# A minibinder against a Sphingomonadales monooxygenase

The target is an antibiotic biosynthesis monooxygenase from Sphingomonadales, possibly a single domain of the full protein.

Target sequence: MIAVLGTFRFPAEALAEARPLMRAVIEATLVETGCRTYSYAEDVAEAGLFRVTEIWDSREALSAHFETDHMRRWSEQRAALGFFDRRIMLYELGGSIEL

Starting binder, 70 residues: GIYTYVYVDHPADVDSDDIIKAYLKARAILEKELRRRGLRIVGKSAAKTRLKSSSGSEILRVRFRFEVAQ

Predicted starting complex, target first:
Amino acid sequence: MIAVLGTFRFPAEALAEARPLMRAVIEATLVETGCRTYSYAEDVAEAGLFRVTEIWDSREALSAHFETDHMRRWSEQRAALGFFDRRIMLYELGGSIEL
Amino acid sequence: GIYTYVYVDHPADVDSDDIIKAYLKARAILEKELRRRGLRIVGKSAAKTRLKSSSGSEILRVRFRFEVAQ
Repeated sequence: MIAVLGTFRFPAEALAEARPLMRAVIEATLVETGCRTYSYAEDVAEAGLFRVTEIWDSREALSAHFETDHMRRWSEQRAALGFFDRRIMLYELGGSIEL
Repeated sequence: GIYTYVYVDHPADVDSDDIIKAYLKARAILEKELRRRGLRIVGKSAAKTRLKSSSGSEILRVRFRFEVAQ
């Protein structure tokens, strides 16, 4: 099980265009085999700051995610809109418990 | 412990997704090799260094460090 956690940013002037594209990549990623969680959360006090949360069943699932057409398109789209300052950590987990 | 290092060079403005891709590739190759020898990865870390290439372009060198055990 893999967690990818962190933040990224867009310029404030790009947000109106970026938000529907973020929705599209989230929706496409959530139906991938081995995706458990895929979320971008916008900070209400700091425009353009997003928290990213991803949970994947395996390294293989995460590797397959990078081969998708929607990730290739998202990479191009976000670069064109001034996506910057992505700060993330990758965690390899032994498992999880629902309480 | 035993340590193995993998170095990957990127453009200085590399996206963190490409660093993840490099990590996943390096780990998969190393695990396959270690499994044949009855060994496994027991620890990992990364370090980043900004360099100039021989052509003068700015690069980011990522060193993946893997700790190996039986």

The target's site spans helices and strands. It combines hydrophobic L62, F66, I88 and L90 with charged residues, including R59, R78, R86 and E92. The binder meets it mainly through helix 1, with help from loop residue D15 and strand 2 residue K44. All structures and outcomes here are computed predictions, plausible but unverified by experiment.

Each candidate is compared with the parent sequence, the best design up to that point.

## Strand 2 and the contact face of helix 1

In our computational screen, A47→E is predicted to weaken binding sharply. The binder's A47, on strand 2, has no stable contact with the target, yet the glutamate variant cannot be placed reliably. The contacts do not explain why.

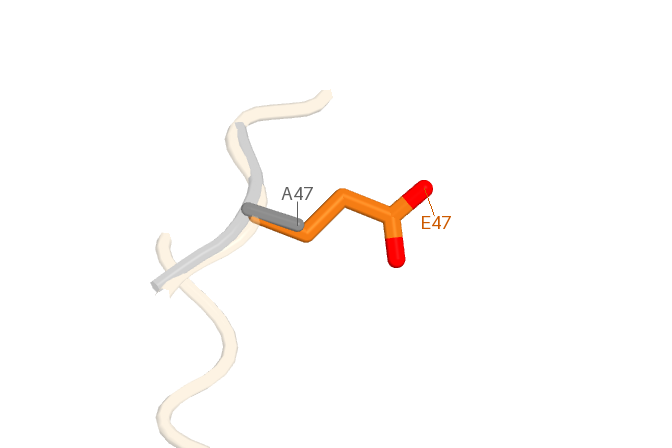
A47→E overlaid on the parent's pose, with the old side chain gray and the new one orange; target residues, blue in close-ups, are too distant to appear. The close-ups each come from a single predicted structure, whose polar contacts are dashed; the text counts only contacts that most of the models share.

If R27→Y/S53→A is introduced, binding is expected to improve. On helix 1, R27 forms a salt bridge with target E92 but sits close to the like charge of target R59. Tyrosine gives up that bridge and hydrogen-bonds to R59 while resting against it. Relief of repulsion is a plausible cause, though position 53, out of contact on strand 2, may contribute. This candidate becomes the parent sequence.

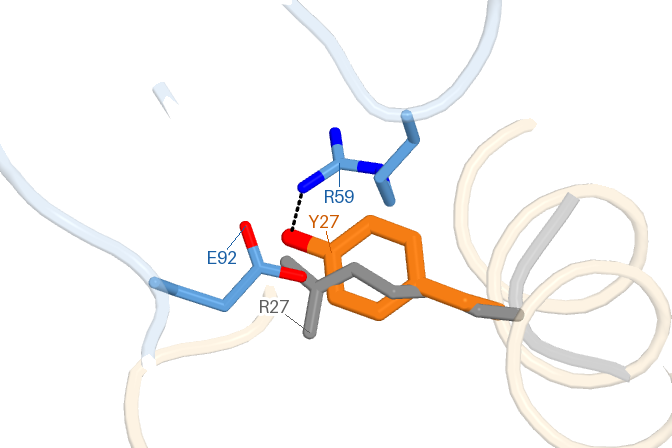
R27→Y with target R59 and E92.

The D15→P/Y23→V variant is predicted to be far less able to bind. In the parent, D15 pairs with target R78, while Y23 lies against target L90 and hydrogen-bonds to E92. Proline removes the charge, and valine lacks tyrosine's reach and hydroxyl. Either could explain why no reliable binding arrangement emerges.

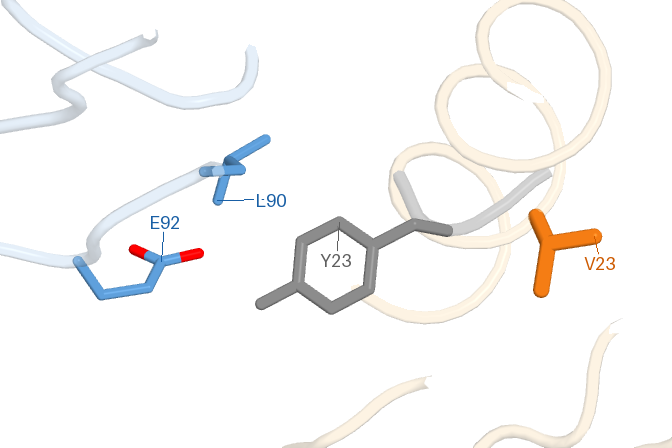
Y23→V overlaid on the parent's pose, with target L90 and E92.

If D17→E/L24→D goes ahead, the parent sequence is expected to remain much the better binder. D17 touches target F66 and bridges to R78 and R86, while L24 nestles among target R59, L62, S63 and F66. The candidate has no dependable placement. Burying a charge in leucine's place is probably costly, although the longer acid at 17 may also fit poorly.

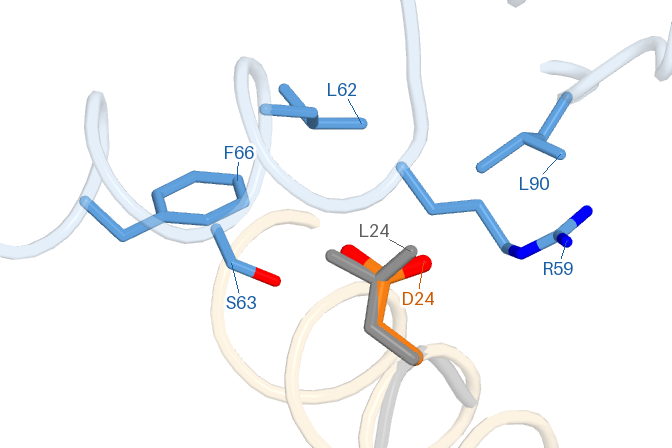
L24→D overlaid on the parent's pose, with target R59, L62, S63, F66 and L90.

Our screen predicts that L24→V/Y27→F weakens binding greatly. The shorter valine no longer reaches target F66, and phenylalanine stays against target R59 but loses the hydrogen bond. A new contact between binder I20 and target L62 apparently does not compensate. Both substitutions look conservative, and their costs cannot be separated.

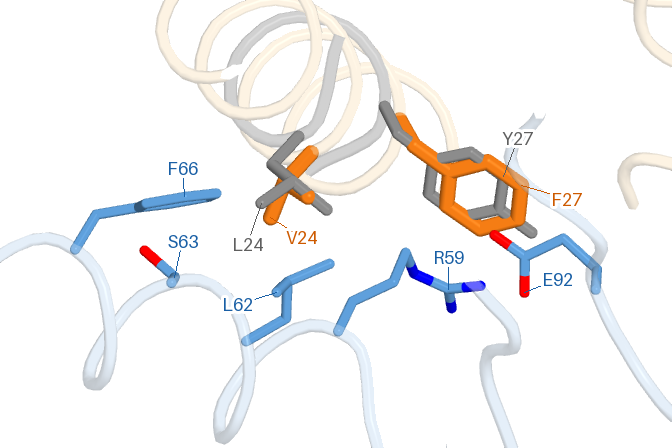
L24→V/Y27→F with target R59, L62, S63, F66 and E92.

## Outlying positions and the edges of the site

With R35→A/A46→S introduced, binding is expected to improve. Neither position 35 on helix 1 nor position 46 on strand 2 holds a lasting target contact before or after, so the contacts leave the gain unexplained. Both substitutions join the parent sequence.

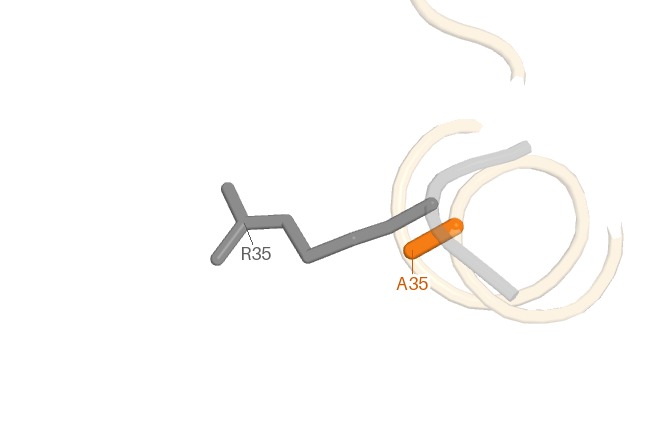
R35→A, with no target residue near enough to draw.

The K44→H variant is predicted to bind about as well as its parent. Histidine rests against target E92, as lysine does in this parent, suggesting that a full positive charge is unnecessary here. The parent keeps K44.

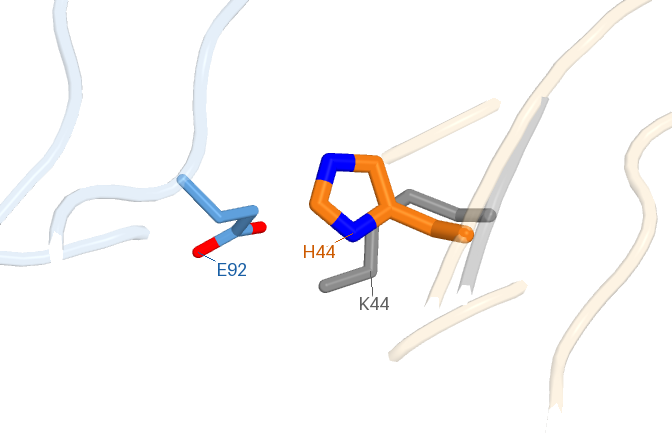
K44→H with target E92.

If Y23→F/Y27→K is made, the parent sequence is predicted to be the better binder by far. Phenylalanine lacks the hydroxyl that bonds to target E92, and lysine replaces a hydrogen-bonding ring with positive charge near target R59. Either or both may be why the candidate finds no convincing position on the target.

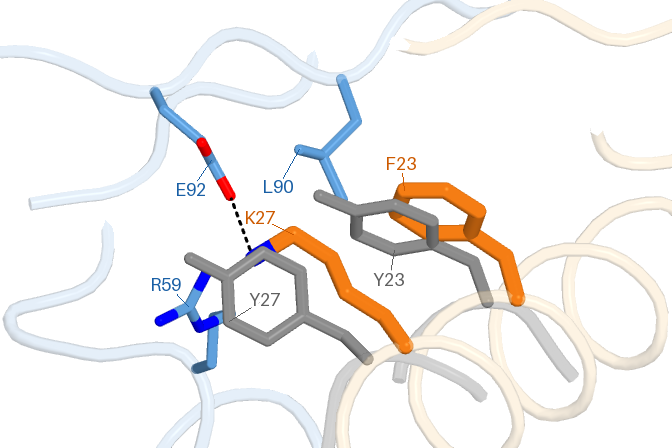
Y23→F/Y27→K with target R59, L90 and E92.

In the screen, H10→F/S16→D is predicted to weaken binding. Position 10, on strand 1, stays out of contact. At the start of helix 1, aspartate still touches target R86 and I88, but loses serine's hydrogen bond to R86 without forming a salt bridge. That loss may matter, as may an indirect effect of F10.

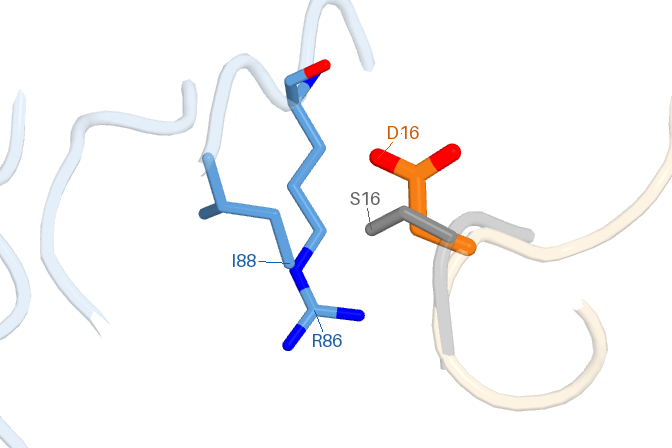
S16→D with target R86 and I88.

If I2→L is introduced, binding is expected to stay about the same. Neither hydrophobic side chain makes a persistent target contact from this strand 1 position. The substitution is not kept.

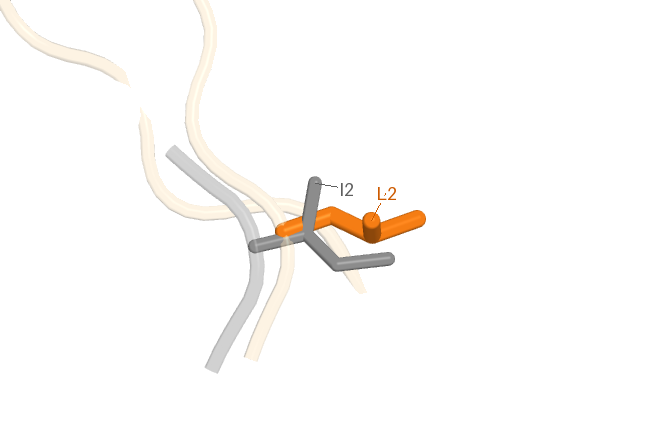
I2→L, with no target residue near enough to draw.

The A47→E/K52→P variant is modelled as about equally able to bind, and is not carried forward. Both strand 2 positions remain out of contact. E47 is tolerated here despite its large predicted cost in the starting design. The changed parent or the accompanying proline might account for this, but the contacts offer no answer.

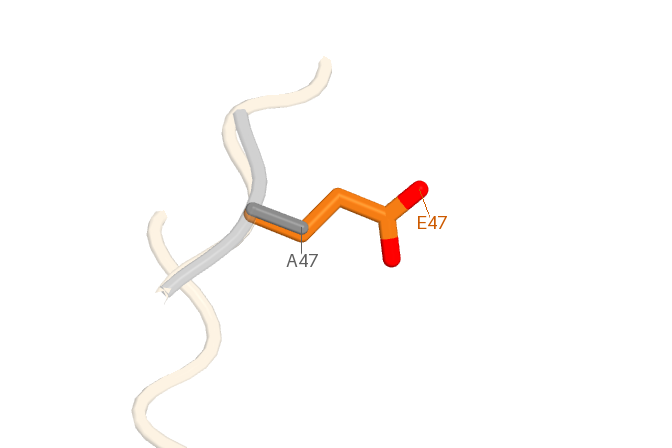
A47→E, with no target residue within drawing range.

## Around target E92 and R59

If K44→V goes ahead, the parent sequence is predicted to be outperformed. Valine keeps the contact with target E92. Elsewhere, binder S16 goes from hydrogen-bonding to simply touching target R86, and binder I20 loses contact with target I88. These shifts do not readily explain a gain; valine's preference for β-strands may instead steady strand 2. This candidate becomes the parent sequence.

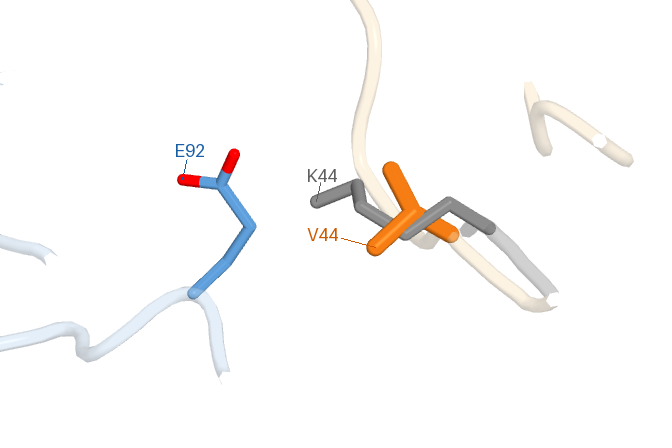
K44→V with target E92.

Our screen predicts that Y27→R/V44→A weakens binding substantially. Arginine regains the salt bridge to target E92, but trades the hydrogen bond to target R59 for a close approach of like charges. Alanine no longer reaches E92. Binder S16 recovers its hydrogen bond to target R86, and binder I20 shifts from target L62 to I88. Repulsion at 27 and lost packing at 44 are both plausible costs.

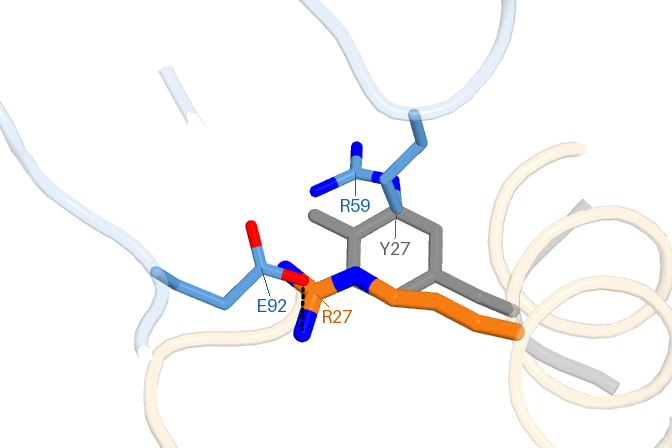
Y27→R with target R59 and E92.

## The loop and the length of helix 1

If D15→L/Y23→F is introduced, binding is expected to weaken severely. Leucine touches target F83, F84 and R86 but forfeits the salt bridges to R78 and R86. Phenylalanine stays against target L90 without bonding to E92. Binder S16 also loses its contacts, and binder I20 moves from target L62 to I88. The new packing seems a poor exchange for the polar interactions, though neither substitution is isolated.

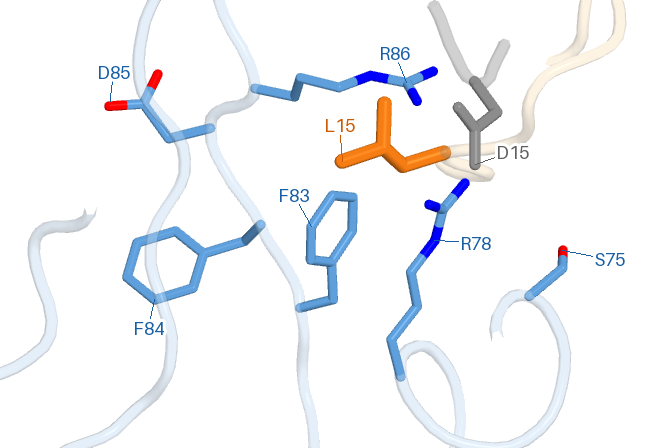
D15→L with target S75, R78, F83, F84, D85 and R86.

The S16→D variant is predicted to bind about as well as the parent, which stays unchanged. Aspartate preserves the contacts with target R86 and I88, while binder I20 loses target L62. Serine has no hydrogen bond to lose in this parent, so the earlier decline with H10→F/S16→D could reflect either that bond or F10.

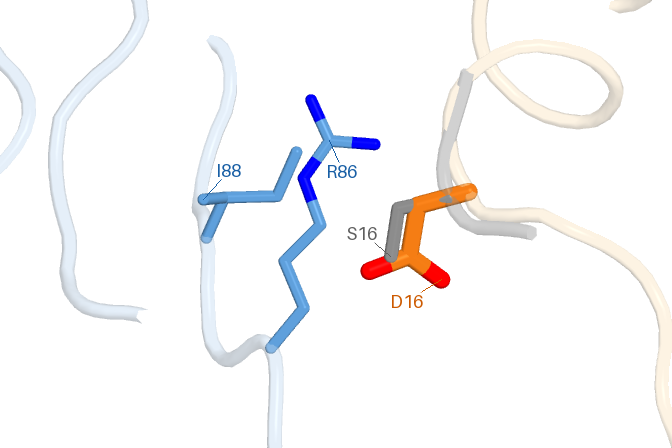
S16→D with target R86 and I88.

If D15→E is made, the parent sequence is expected to be matched. The longer acid keeps the salt bridge to target R78 but not the one to R86. Pairing with R78 may be enough while binder D17 still engages R86. The parent retains D15.

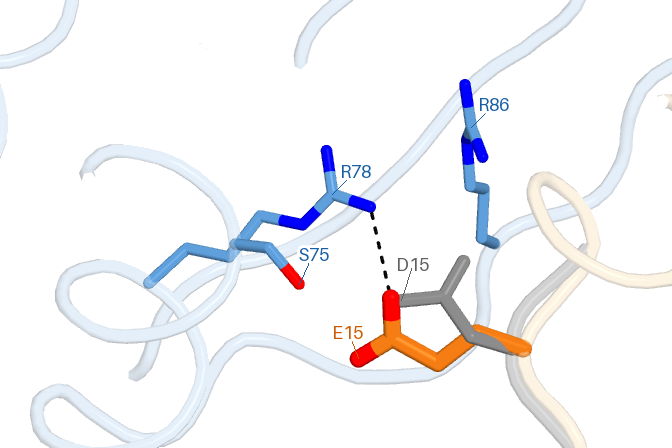
D15→E with target S75, R78 and R86.

In our screen, Y27→W is predicted to leave binding essentially unchanged. Tryptophan lies against target R59 and E92, but R59 loses its hydrogen bond from position 27 and its salt bridge with binder E31. Broader packing may offset these losses. Y27 stays.

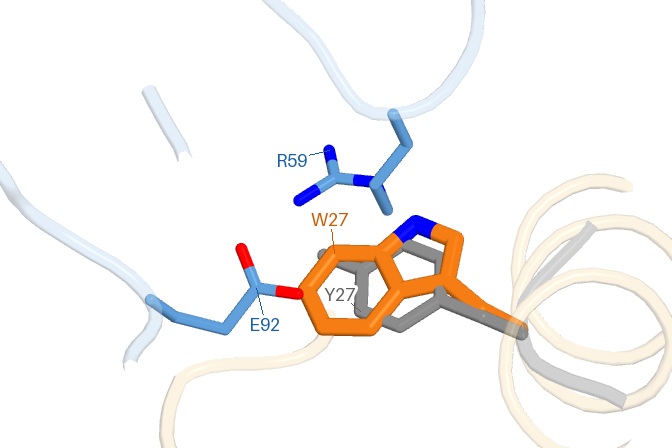
Y27→W with target R59 and E92.

With K21→R introduced, binding is expected to remain about the same. Arginine keeps lysine's contact with target F66, adding a hydrogen bond to that residue's backbone and a salt bridge to target E67. The cost of ordering a flexible side chain and displacing water may cancel the benefit. K21 is retained.

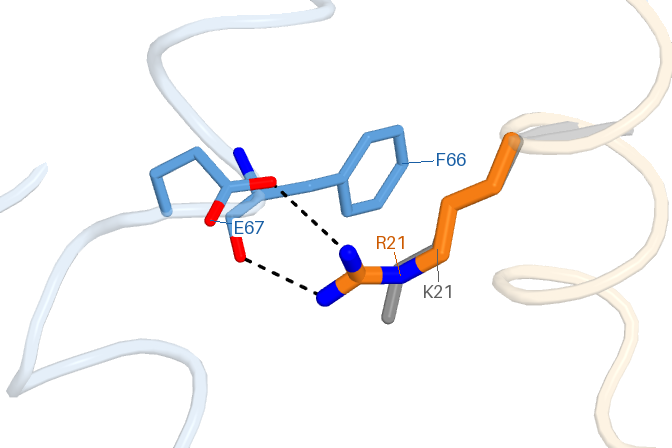
K21→R with target F66 and E67.

The S16→V variant is modelled as similarly able to bind, and is not adopted. Valine touches target R86 and I88 as serine does, while binder I20 loses contact with target L62. In this parent, position 16 appears to accept small side chains of varied chemistry.

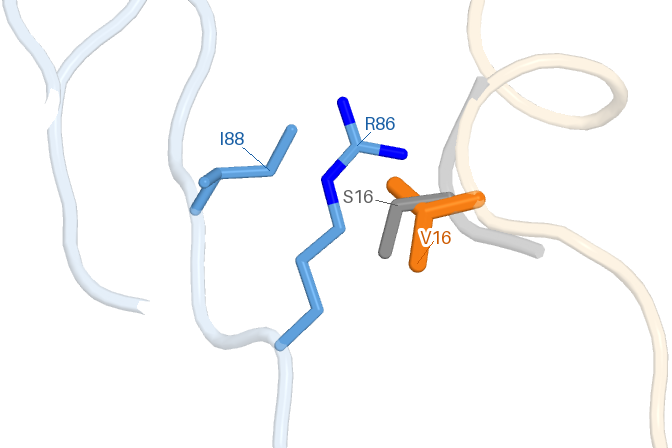
S16→V with target R86 and I88.

## The whole interface

The best design is the K44→V candidate, which carries R27→Y/R35→A/K44→V/A46→S/S53→A relative to the start. It is predicted to bind far better than the starting binder, with a confidently modelled interface.

Final sequence: GIYTYVYVDHPADVDSDDIIKAYLKAYAILEKELARRGLRIVGVSSAKTRLKASSGSEILRVRFRFEVAQ

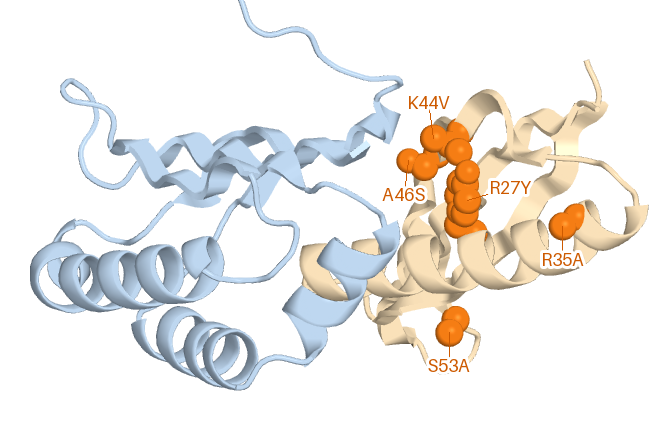
The final complex, with the target pale blue, the binder pale orange and side chains that differ from the start as orange spheres.

The predictions favor a binder helix that lays I20, K21 and L24 over the target's hydrophobic patch around L62 and F66. At one end, acidic binder residues 15 and 17 meet target R78 and R86, with aspartate or glutamate serving at 15. Further along, binder Y23 covers target L90 and bonds to E92, while binder E31 and an aromatic residue at 27, tyrosine or tryptophan, face target R59. Valine is preferred at binder position 44, beside target E92. Binder positions 16 and 21 allow some variation without gain.

The predictions argue against shortening or charging binder L24, placing positive charge at 27, removing the acid at 15, or stripping the hydroxyl from Y23 or Y27 by changing to phenylalanine. Each of these cautions rests on paired substitutions, so the individual costs remain uncertain.